# A nanobody against a DUF7768 domain-containing protein

The surface this nanobody covers on its target, a DUF7768 domain-containing protein, is built from helices, strands and the loops between them. It mixes nonpolar side chains with polar and charged ones.

Target sequence: MNNKPWAYVTSAWSADRSRAKRSAKRYCRKLYEAGYTPICPLLSLPEVIDTSNADEYKDYMDMSEDMLRRSRILVVCGSAVDDTVLTDIAIANRFHVASSTMRGVLGVDKNKKEQ

Starting nanobody: EVQLVESGGGVVQPGGSLRLSCAASGFTDDIVRMYWYRQAAGIERELIASIVGDFLPKYVDSVKGRFTISRDNSENTMYLQMNSLRAEDTGLYYCASLEILSTILGIKKKYWGQGTLVTVSS

Predicted complex (target, then binder):
Amino acid sequence: MNNKPWAYVTSAWSADRSRAKRSAKRYCRKLYEAGYTPICPLLSLPEVIDTSNADEYKDYMDMSEDMLRRSRILVVCGSAVDDTVLTDIAIANRFHVASSTMRGVLGVDKNKKEQ
Amino acid sequence: EVQLVESGGGVVQPGGSLRLSCAASGFTDDIVRMYWYRQAAGIERELIASIVGDFLPKYVDSVKGRFTISRDNSENTMYLQMNSLRAEDTGLYYCASLEILSTILGIKKKYWGQGTLVTVSS
Repeated sequence: MNNKPWAYVTSAWSADRSRAKRSAKRYCRKLYEAGYTPICPLLSLPEVIDTSNADEYKDYMDMSEDMLRRSRILVVCGSAVDDTVLTDIAIANRFHVASSTMRGVLGVDKNKKEQ
Repeated sequence: EVQLVESGGGVVQPGGSLRLSCAASGFTDDIVRMYWYRQAAGIERELIASIVGDFLPKYVDSVKGRFTISRDNSENTMYLQMNSLRAEDTGLYYCASLEILSTILGIKKKYWGQGTLVTVSS
């Protein structure tokens, strides 16, 4: 069985949680179709972890960081950049996880003008 | 501590080009975003371009299509390629960077360079 590489999805989350959740589902679906295992703690962990509680927030951050450092690539999705996205990029940098955009991962930028 | 040094400023004719550099030194692994600002005489310093990582550039409308920001993470250097320069582009150009000091606590710090002068005159 082929083991699909982990692609950690990060996107802006702060403004409208319902809209952010719907967008994250779309991003994860696209990565799955592209042959990745989509990893998106924002879609699952807030359903069972109370991030307004300081101890539980620390656990959420620790678990998300652990998933990110195990991932092949961090994928920045959408055009907005908030503290969620910046924090995930900092974590990826610290653990030497490659970062890219969704367009970069999917190759929708047909920038190969060479033979 | 992060230190930023700009270079590449100078005098150029309208329609000309310049390439600015901003070399970052110190503990730079947690720099997540870098910026170019400019300040014309008598005007407040304004953001003109930024880049997140080395792959998400953003520009204000007045420089779109003429300026290109890029970052080489292996050298910790940011560049601003300025083409089709105009007299109104004259000013002192500043590099800035954003470092995440604590991911858990969300603590951030912004660093500034000293600036490099660009003069566009005929």

Nothing here is measured in a lab: structures and outcomes alike are computed predictions. Residues are numbered sequentially along each chain, not by an antibody scheme.

At the start, V32 in the binder's CDR1 loop rests on target L86, I89 and A90. CDR2 reaches the strands, and CDR3 lies against the helical surface. Each design is made from, and compared with, the best so far, called the current lead.

## CDR3 and the helices

What is your verdict on I to R at binder position 104: tighter, looser or the same predicted binding?

Prediction: Tighter. The isoleucine only grazes target Y57 and D62. Arginine lies against M61 and D62 and forms salt bridges with D62 and E65. Pairing with two acids apparently outweighs the nearby positive charge of target K58. R104 is carried forward.

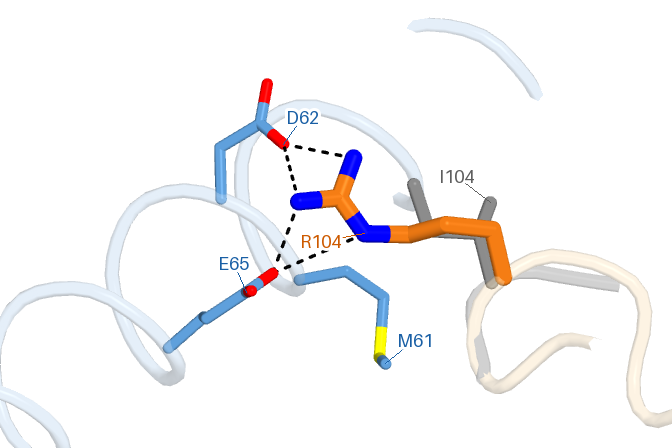
I to R at position 104, with the old side chain gray, the new one orange, and target M61, D62 and E65 blue. These views use one predicted model apiece and draw its polar contacts as dashes; a bond that most other predictions lack is treated as absent in the text.

With T to L at position 103, would the binder be expected to hold the target more firmly?

Prediction: No, far less firmly. Threonine touches target T87 and I91, while leucine keeps only T87. Binder I100 also loses A90 and a backbone hydrogen bond to target R94, and binder V52 loses V81. Leucine branches farther from the backbone, a shape that may unseat the loop. The lead stands.

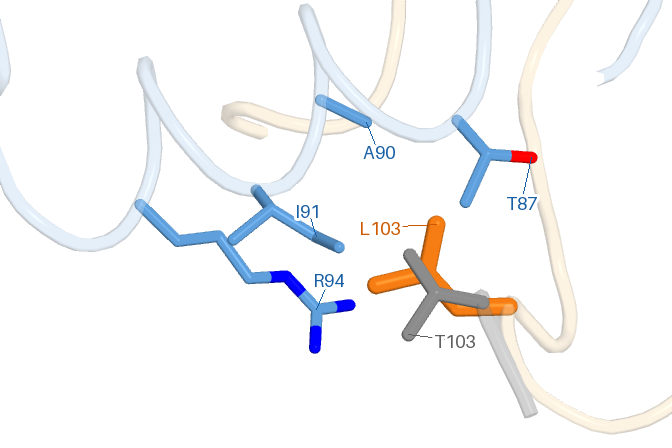
T to L at position 103, beside target T87, A90, I91 and R94.

## CDR2 and the flanking loops

Claim: D to E at position 30, with V to G at position 52, improves on the current lead. Agree or disagree?

Prediction: Disagree; it binds far worse. In the lead, D30 of CDR1 forms a salt bridge with target R94, and V52 of CDR2 touches target V81. The new design cannot be placed reliably on the target. Glycine removes a nonpolar side chain and glutamate lengthens an acidic one, so either could be responsible. Neither is kept.

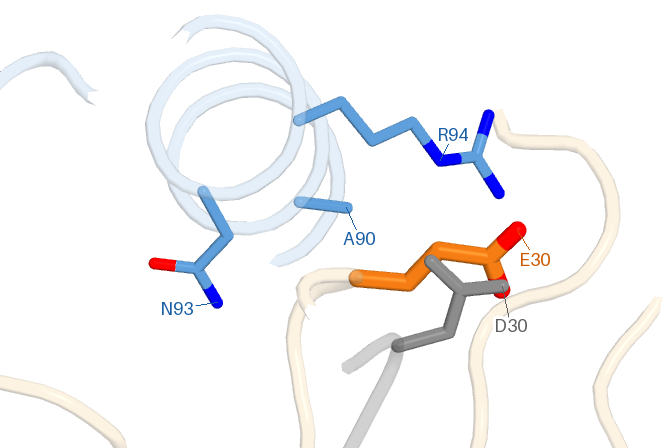
D to E at position 30, laid onto the earlier design's pose near target A90, N93 and R94.

Would a design with G to N at position 53 outcompete the current lead?

Prediction: Yes, plausibly it would. Glycine makes no lasting contact, whereas the asparagine amide hydrogen-bonds to target N93, a likely source of the gain. Binder V52 trades target V81 for I89, L56 gains V76, and R104 slips off M61. N53 joins the lead.

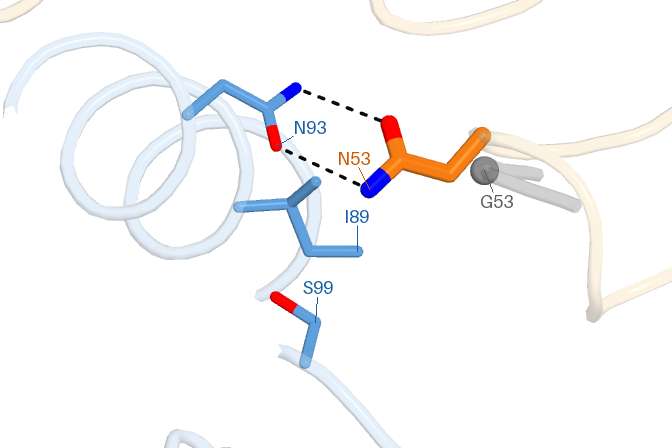
G to N at position 53, with target I89, N93 and S99.

Before we order L to V at position 56 with S to E at position 102, does the pair hurt predicted binding?

Prediction: Yes, binding suffers badly. L56 rests on target V76 and T101, while the shorter valine merely brushes V81 and T101. In CDR3, S102 grazes target R94, and glutamate finds no steady partner. Lost packing at 56 is a reasonable suspect, but the effects cannot be separated. Both replacements are dropped.

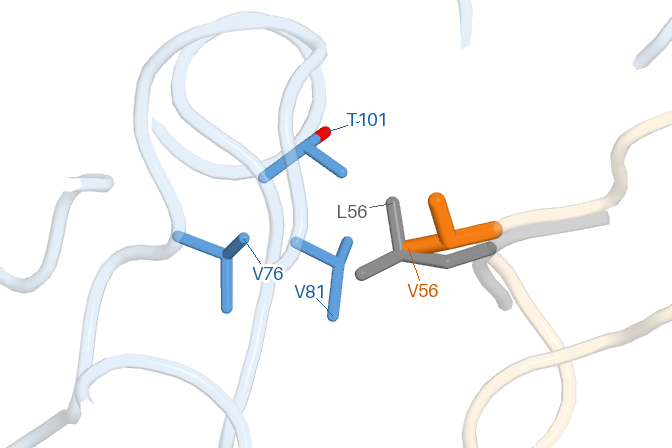
L to V at position 56, near target V76, V81 and T101.

Does L to M at position 56 leave the binder better or worse off than the current lead?

Prediction: Neither; binding looks about equal. Methionine keeps target V76 and T101 and adds S79 and V81. Binder V52 regains V81 and R104 regains M61, but V52 loses L86 and I89, and I100 loses L86. The gains and losses may cancel, and L56 stays.

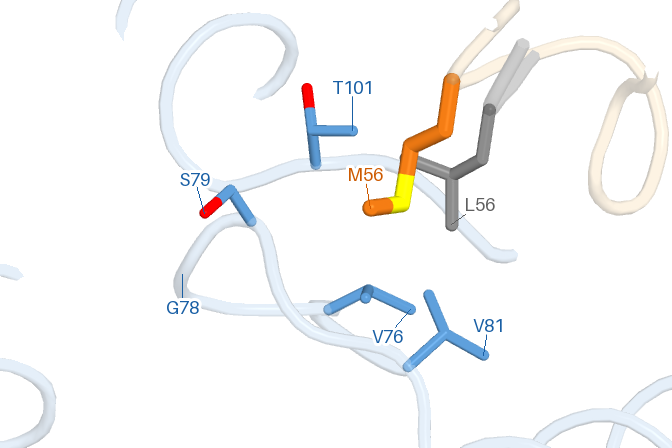
L to M at position 56, among target V76, G78, S79, V81 and T101.

Given N to L at position 53 and L to R at position 56, would the modelled grip be firmer?

Prediction: No, much weaker. No dependable placement on the target emerges. Leucine cannot supply the hydrogen bond to target N93, and arginine brings a charge to the spot beside target V76 and T101. Either might do the damage, and the lead is unchanged.

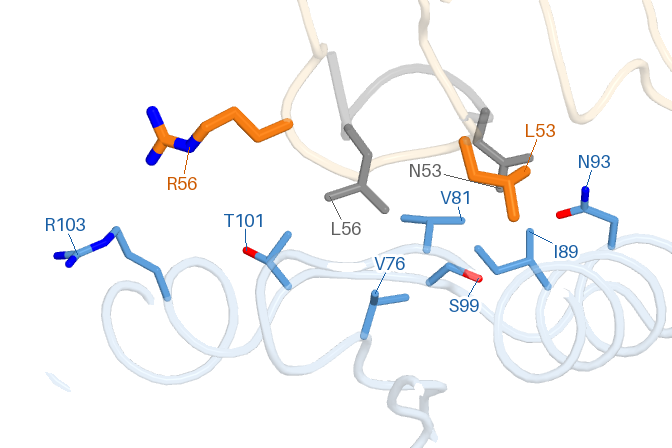
N to L at position 53 and L to R at position 56, laid onto the earlier design's pose by target V76, V81, I89, N93, S99 and T101.

Claim: F to I at position 55, with T to I at position 103, makes a better predicted binder. Do you agree?

Prediction: Agree, it binds better. I55 touches the same target residues as phenylalanine: V76, S99, S100 and T101. In CDR3, I103 keeps target I91 and exchanges T87 for A90. Binder N53 adds a hydrogen bond to S99, R104 recovers M61, and V52 trades L86 for V81.

Unlike leucine, isoleucine shares threonine's branching next to the backbone, which may suit position 103. Still, neither replacement can take the credit alone. Both are carried forward.

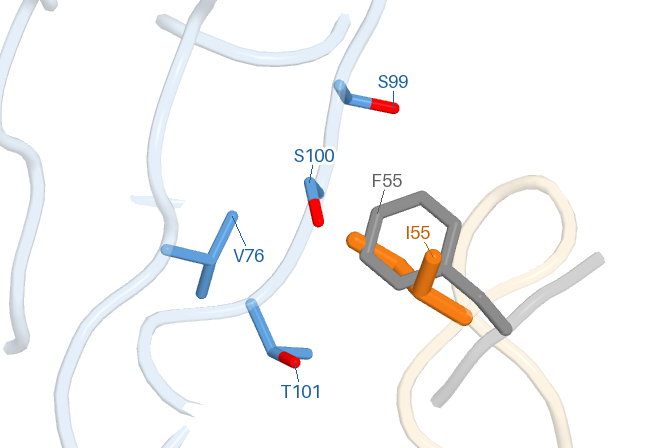
F to I at position 55, against target V76, S99, S100 and T101.

## Around target L86, A90 and S99

Your verdict on V to Y at position 32: is the computed binding tighter, looser or the same?

Prediction: Much looser. Tyrosine keeps valine's contacts with target L86, I89 and A90, and even hydrogen-bonds to the L86 backbone. However, binder V52 loses V81, I100 loses L86, and the binder's own K58 loses its hydrogen bond to the target S79 backbone. The large ring probably pushes its neighbours off the surface. V32 stays.

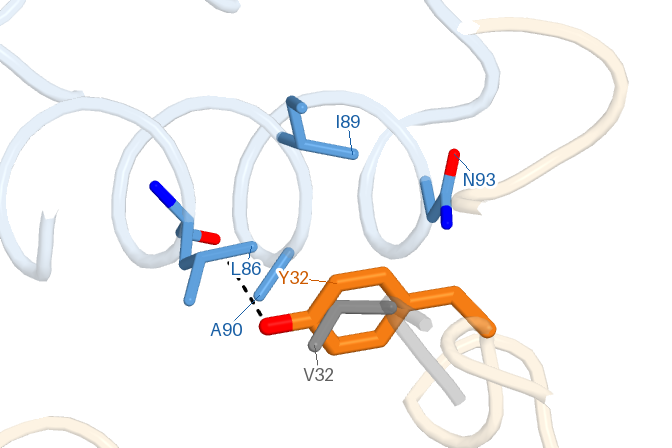
V to Y at position 32, facing target L86, I89, A90 and N93.

Would I to P at position 100 win a competition with the current lead?

Prediction: No, it would plausibly lose by a wide margin. This CDR3 isoleucine covers target L86 and A90, while proline holds no steady contact and may also distort the loop. Binder V32 loses L86 and V52 loses V81, although D30 gains target N93. I100 is retained.

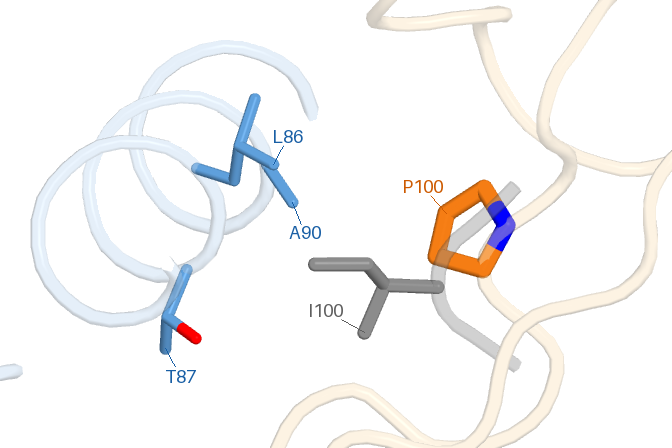
I to P at position 100, beside target L86, T87 and A90.

Before D to H at position 54 goes on an order sheet, should we expect it to hurt binding?

Prediction: No, it is essentially neutral. This CDR2 aspartate has no lasting target contact, and histidine only skims target S99, so there seems little to gain or lose. The lead keeps D54.

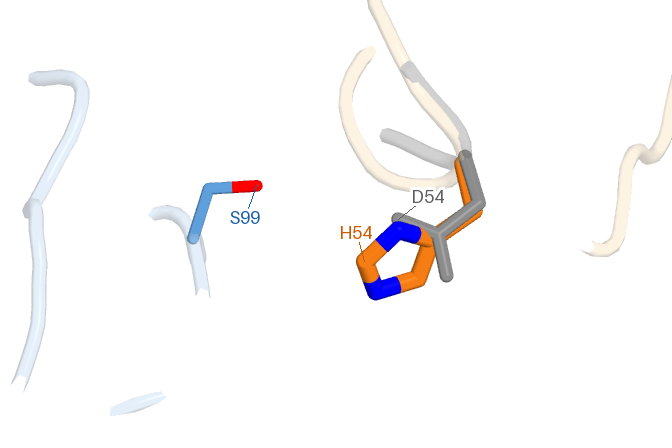
D to H at position 54, near target S99.

Is predicted binding better or worse with V to M at position 32?

Prediction: Far worse. Methionine still meets target L86, I89 and A90, but binder I100 loses L86, and V52 moves from V81 to L86. Flexible methionine and aromatic tyrosine disturb some of the same neighbours, suggesting that room here is limited. V32 again stays.

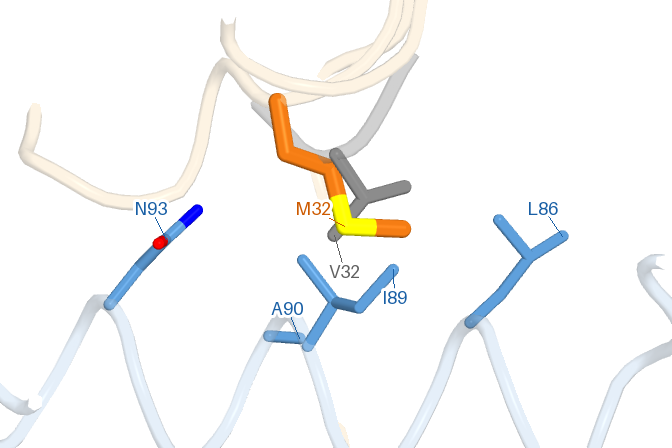
V to M at position 32, facing target L86, I89, A90 and N93.

## Polar contacts and the rim

With N to T at position 53, would you expect the binder to hold on more firmly?

Prediction: No, less firmly. Both side chains touch target I89, but threonine loses the hydrogen bonds to target N93 and S99. Its hydroxyl presumably cannot match the reach of the amide. N53 remains.

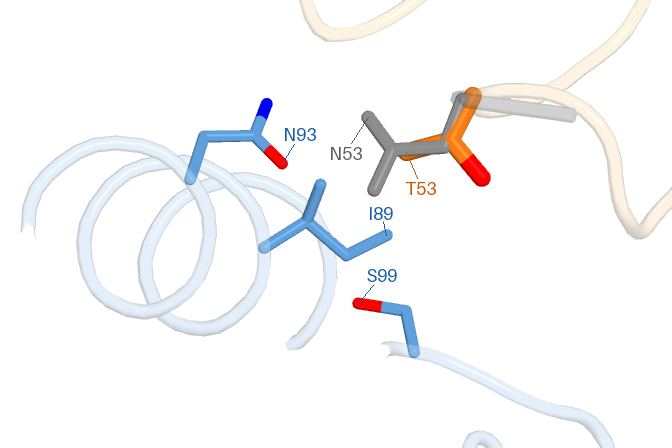
N to T at position 53, with target I89, N93 and S99.

Claim: R to E at position 104 beats the current lead. Agree or disagree?

Prediction: Disagree; it binds far worse. Arginine lies on target M61 and pairs with D62 and E65, whereas the glutamate design has no trustworthy bound arrangement. Repulsion from those two acids is the natural inference. R104 remains.

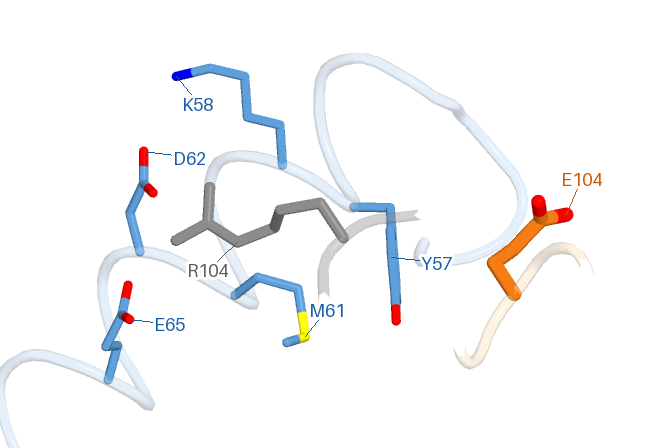
R to E at position 104, laid onto the earlier design's pose by target Y57, K58, M61, D62 and E65.

Could N to S at position 53, with R to H at position 104, outcompete the current lead?

Prediction: No, it would plausibly lose heavily. Serine gives up asparagine's hydrogen bonds and just brushes target I89 and S99. Histidine, shorter than arginine and mostly uncharged, offers a hydrogen bond to target D62 in place of the salt bridges and M61 contact. Binder I100 also loses L86. Both replacements may contribute, and neither is kept.

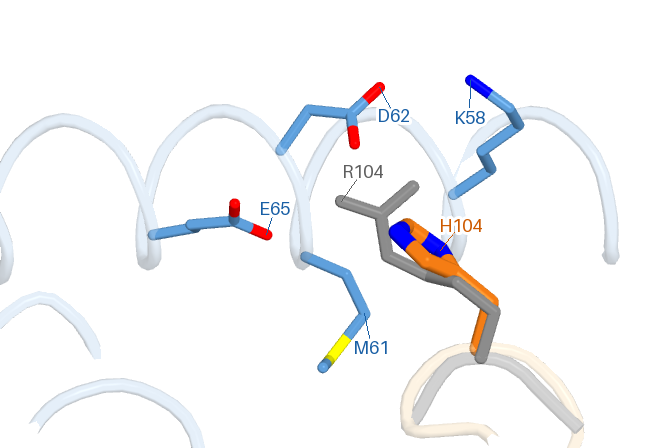
R to H at position 104, near target K58, M61, D62 and E65.

Do D to G at position 54 and L to V at position 98 together leave the design better or worse?

Prediction: Far worse. Position 54 has no steady contact before or after, and valine at 98 loses only a faint touch on target L86. These direct contacts do not explain so large a drop. Binder V52 loses I89 and I100 loses L86, so altered loop shape is a possibility. The lead stands.

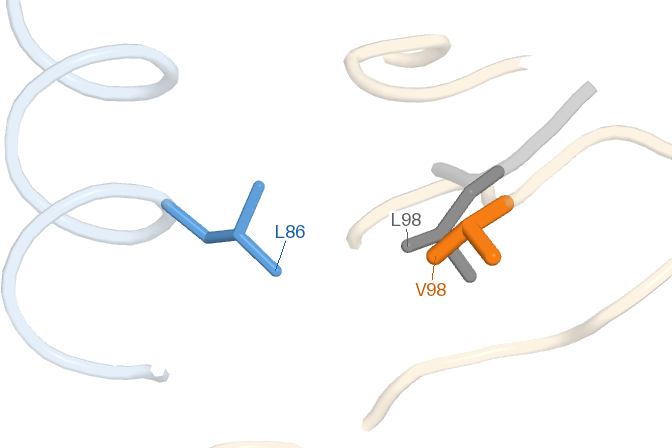
L to V at position 98, near target L86.

## The whole interface

The best design in the series carries G to N at position 53, F to I at position 55, T to I at position 103 and I to R at position 104. It ranks far above the start, and its interface is predicted with confidence.

Final nanobody: EVQLVESGGGVVQPGGSLRLSCAASGFTDDIVRMYWYRQAAGIERELIASIVNDILPKYVDSVKGRFTISRDNSENTMYLQMNSLRAEDTGLYYCASLEILSIRLGIKKKYWGQGTLVTVSS

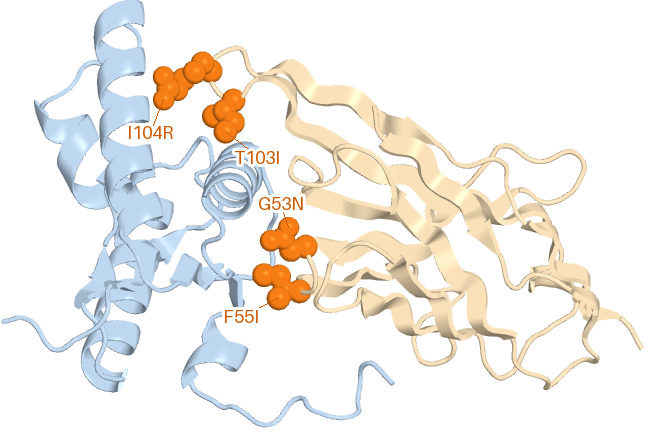
The final complex, with the target pale blue, the binder pale orange and the side chains that differ from the start as orange spheres.

What does this target want from a binder? The predictions favor closely fitted nonpolar side chains: a compact valine at 32 against target L86, I89 and A90, and isoleucine at 100 on L86 and A90. Position 56 accepts leucine or methionine over target V76 and T101, with binder V52 nearby on V81 and I89. Isoleucines at 55 and 103 are favored as a pair.

Among polar contacts, the predictions favor asparagine at 53 for target N93 and S99, and a long, positive arginine at 104 for target D62 and E65. Binder K108 also pairs with target D83, though no design tests it.

They disfavor extra bulk at 32, proline at 100, leucine at 103, loss of the amide at 53 and negative charge at 104. Position 54 tolerates histidine, but replacing residues with little target contact is not automatically safe, and a new contact is worth judging alongside whatever its neighbours lose.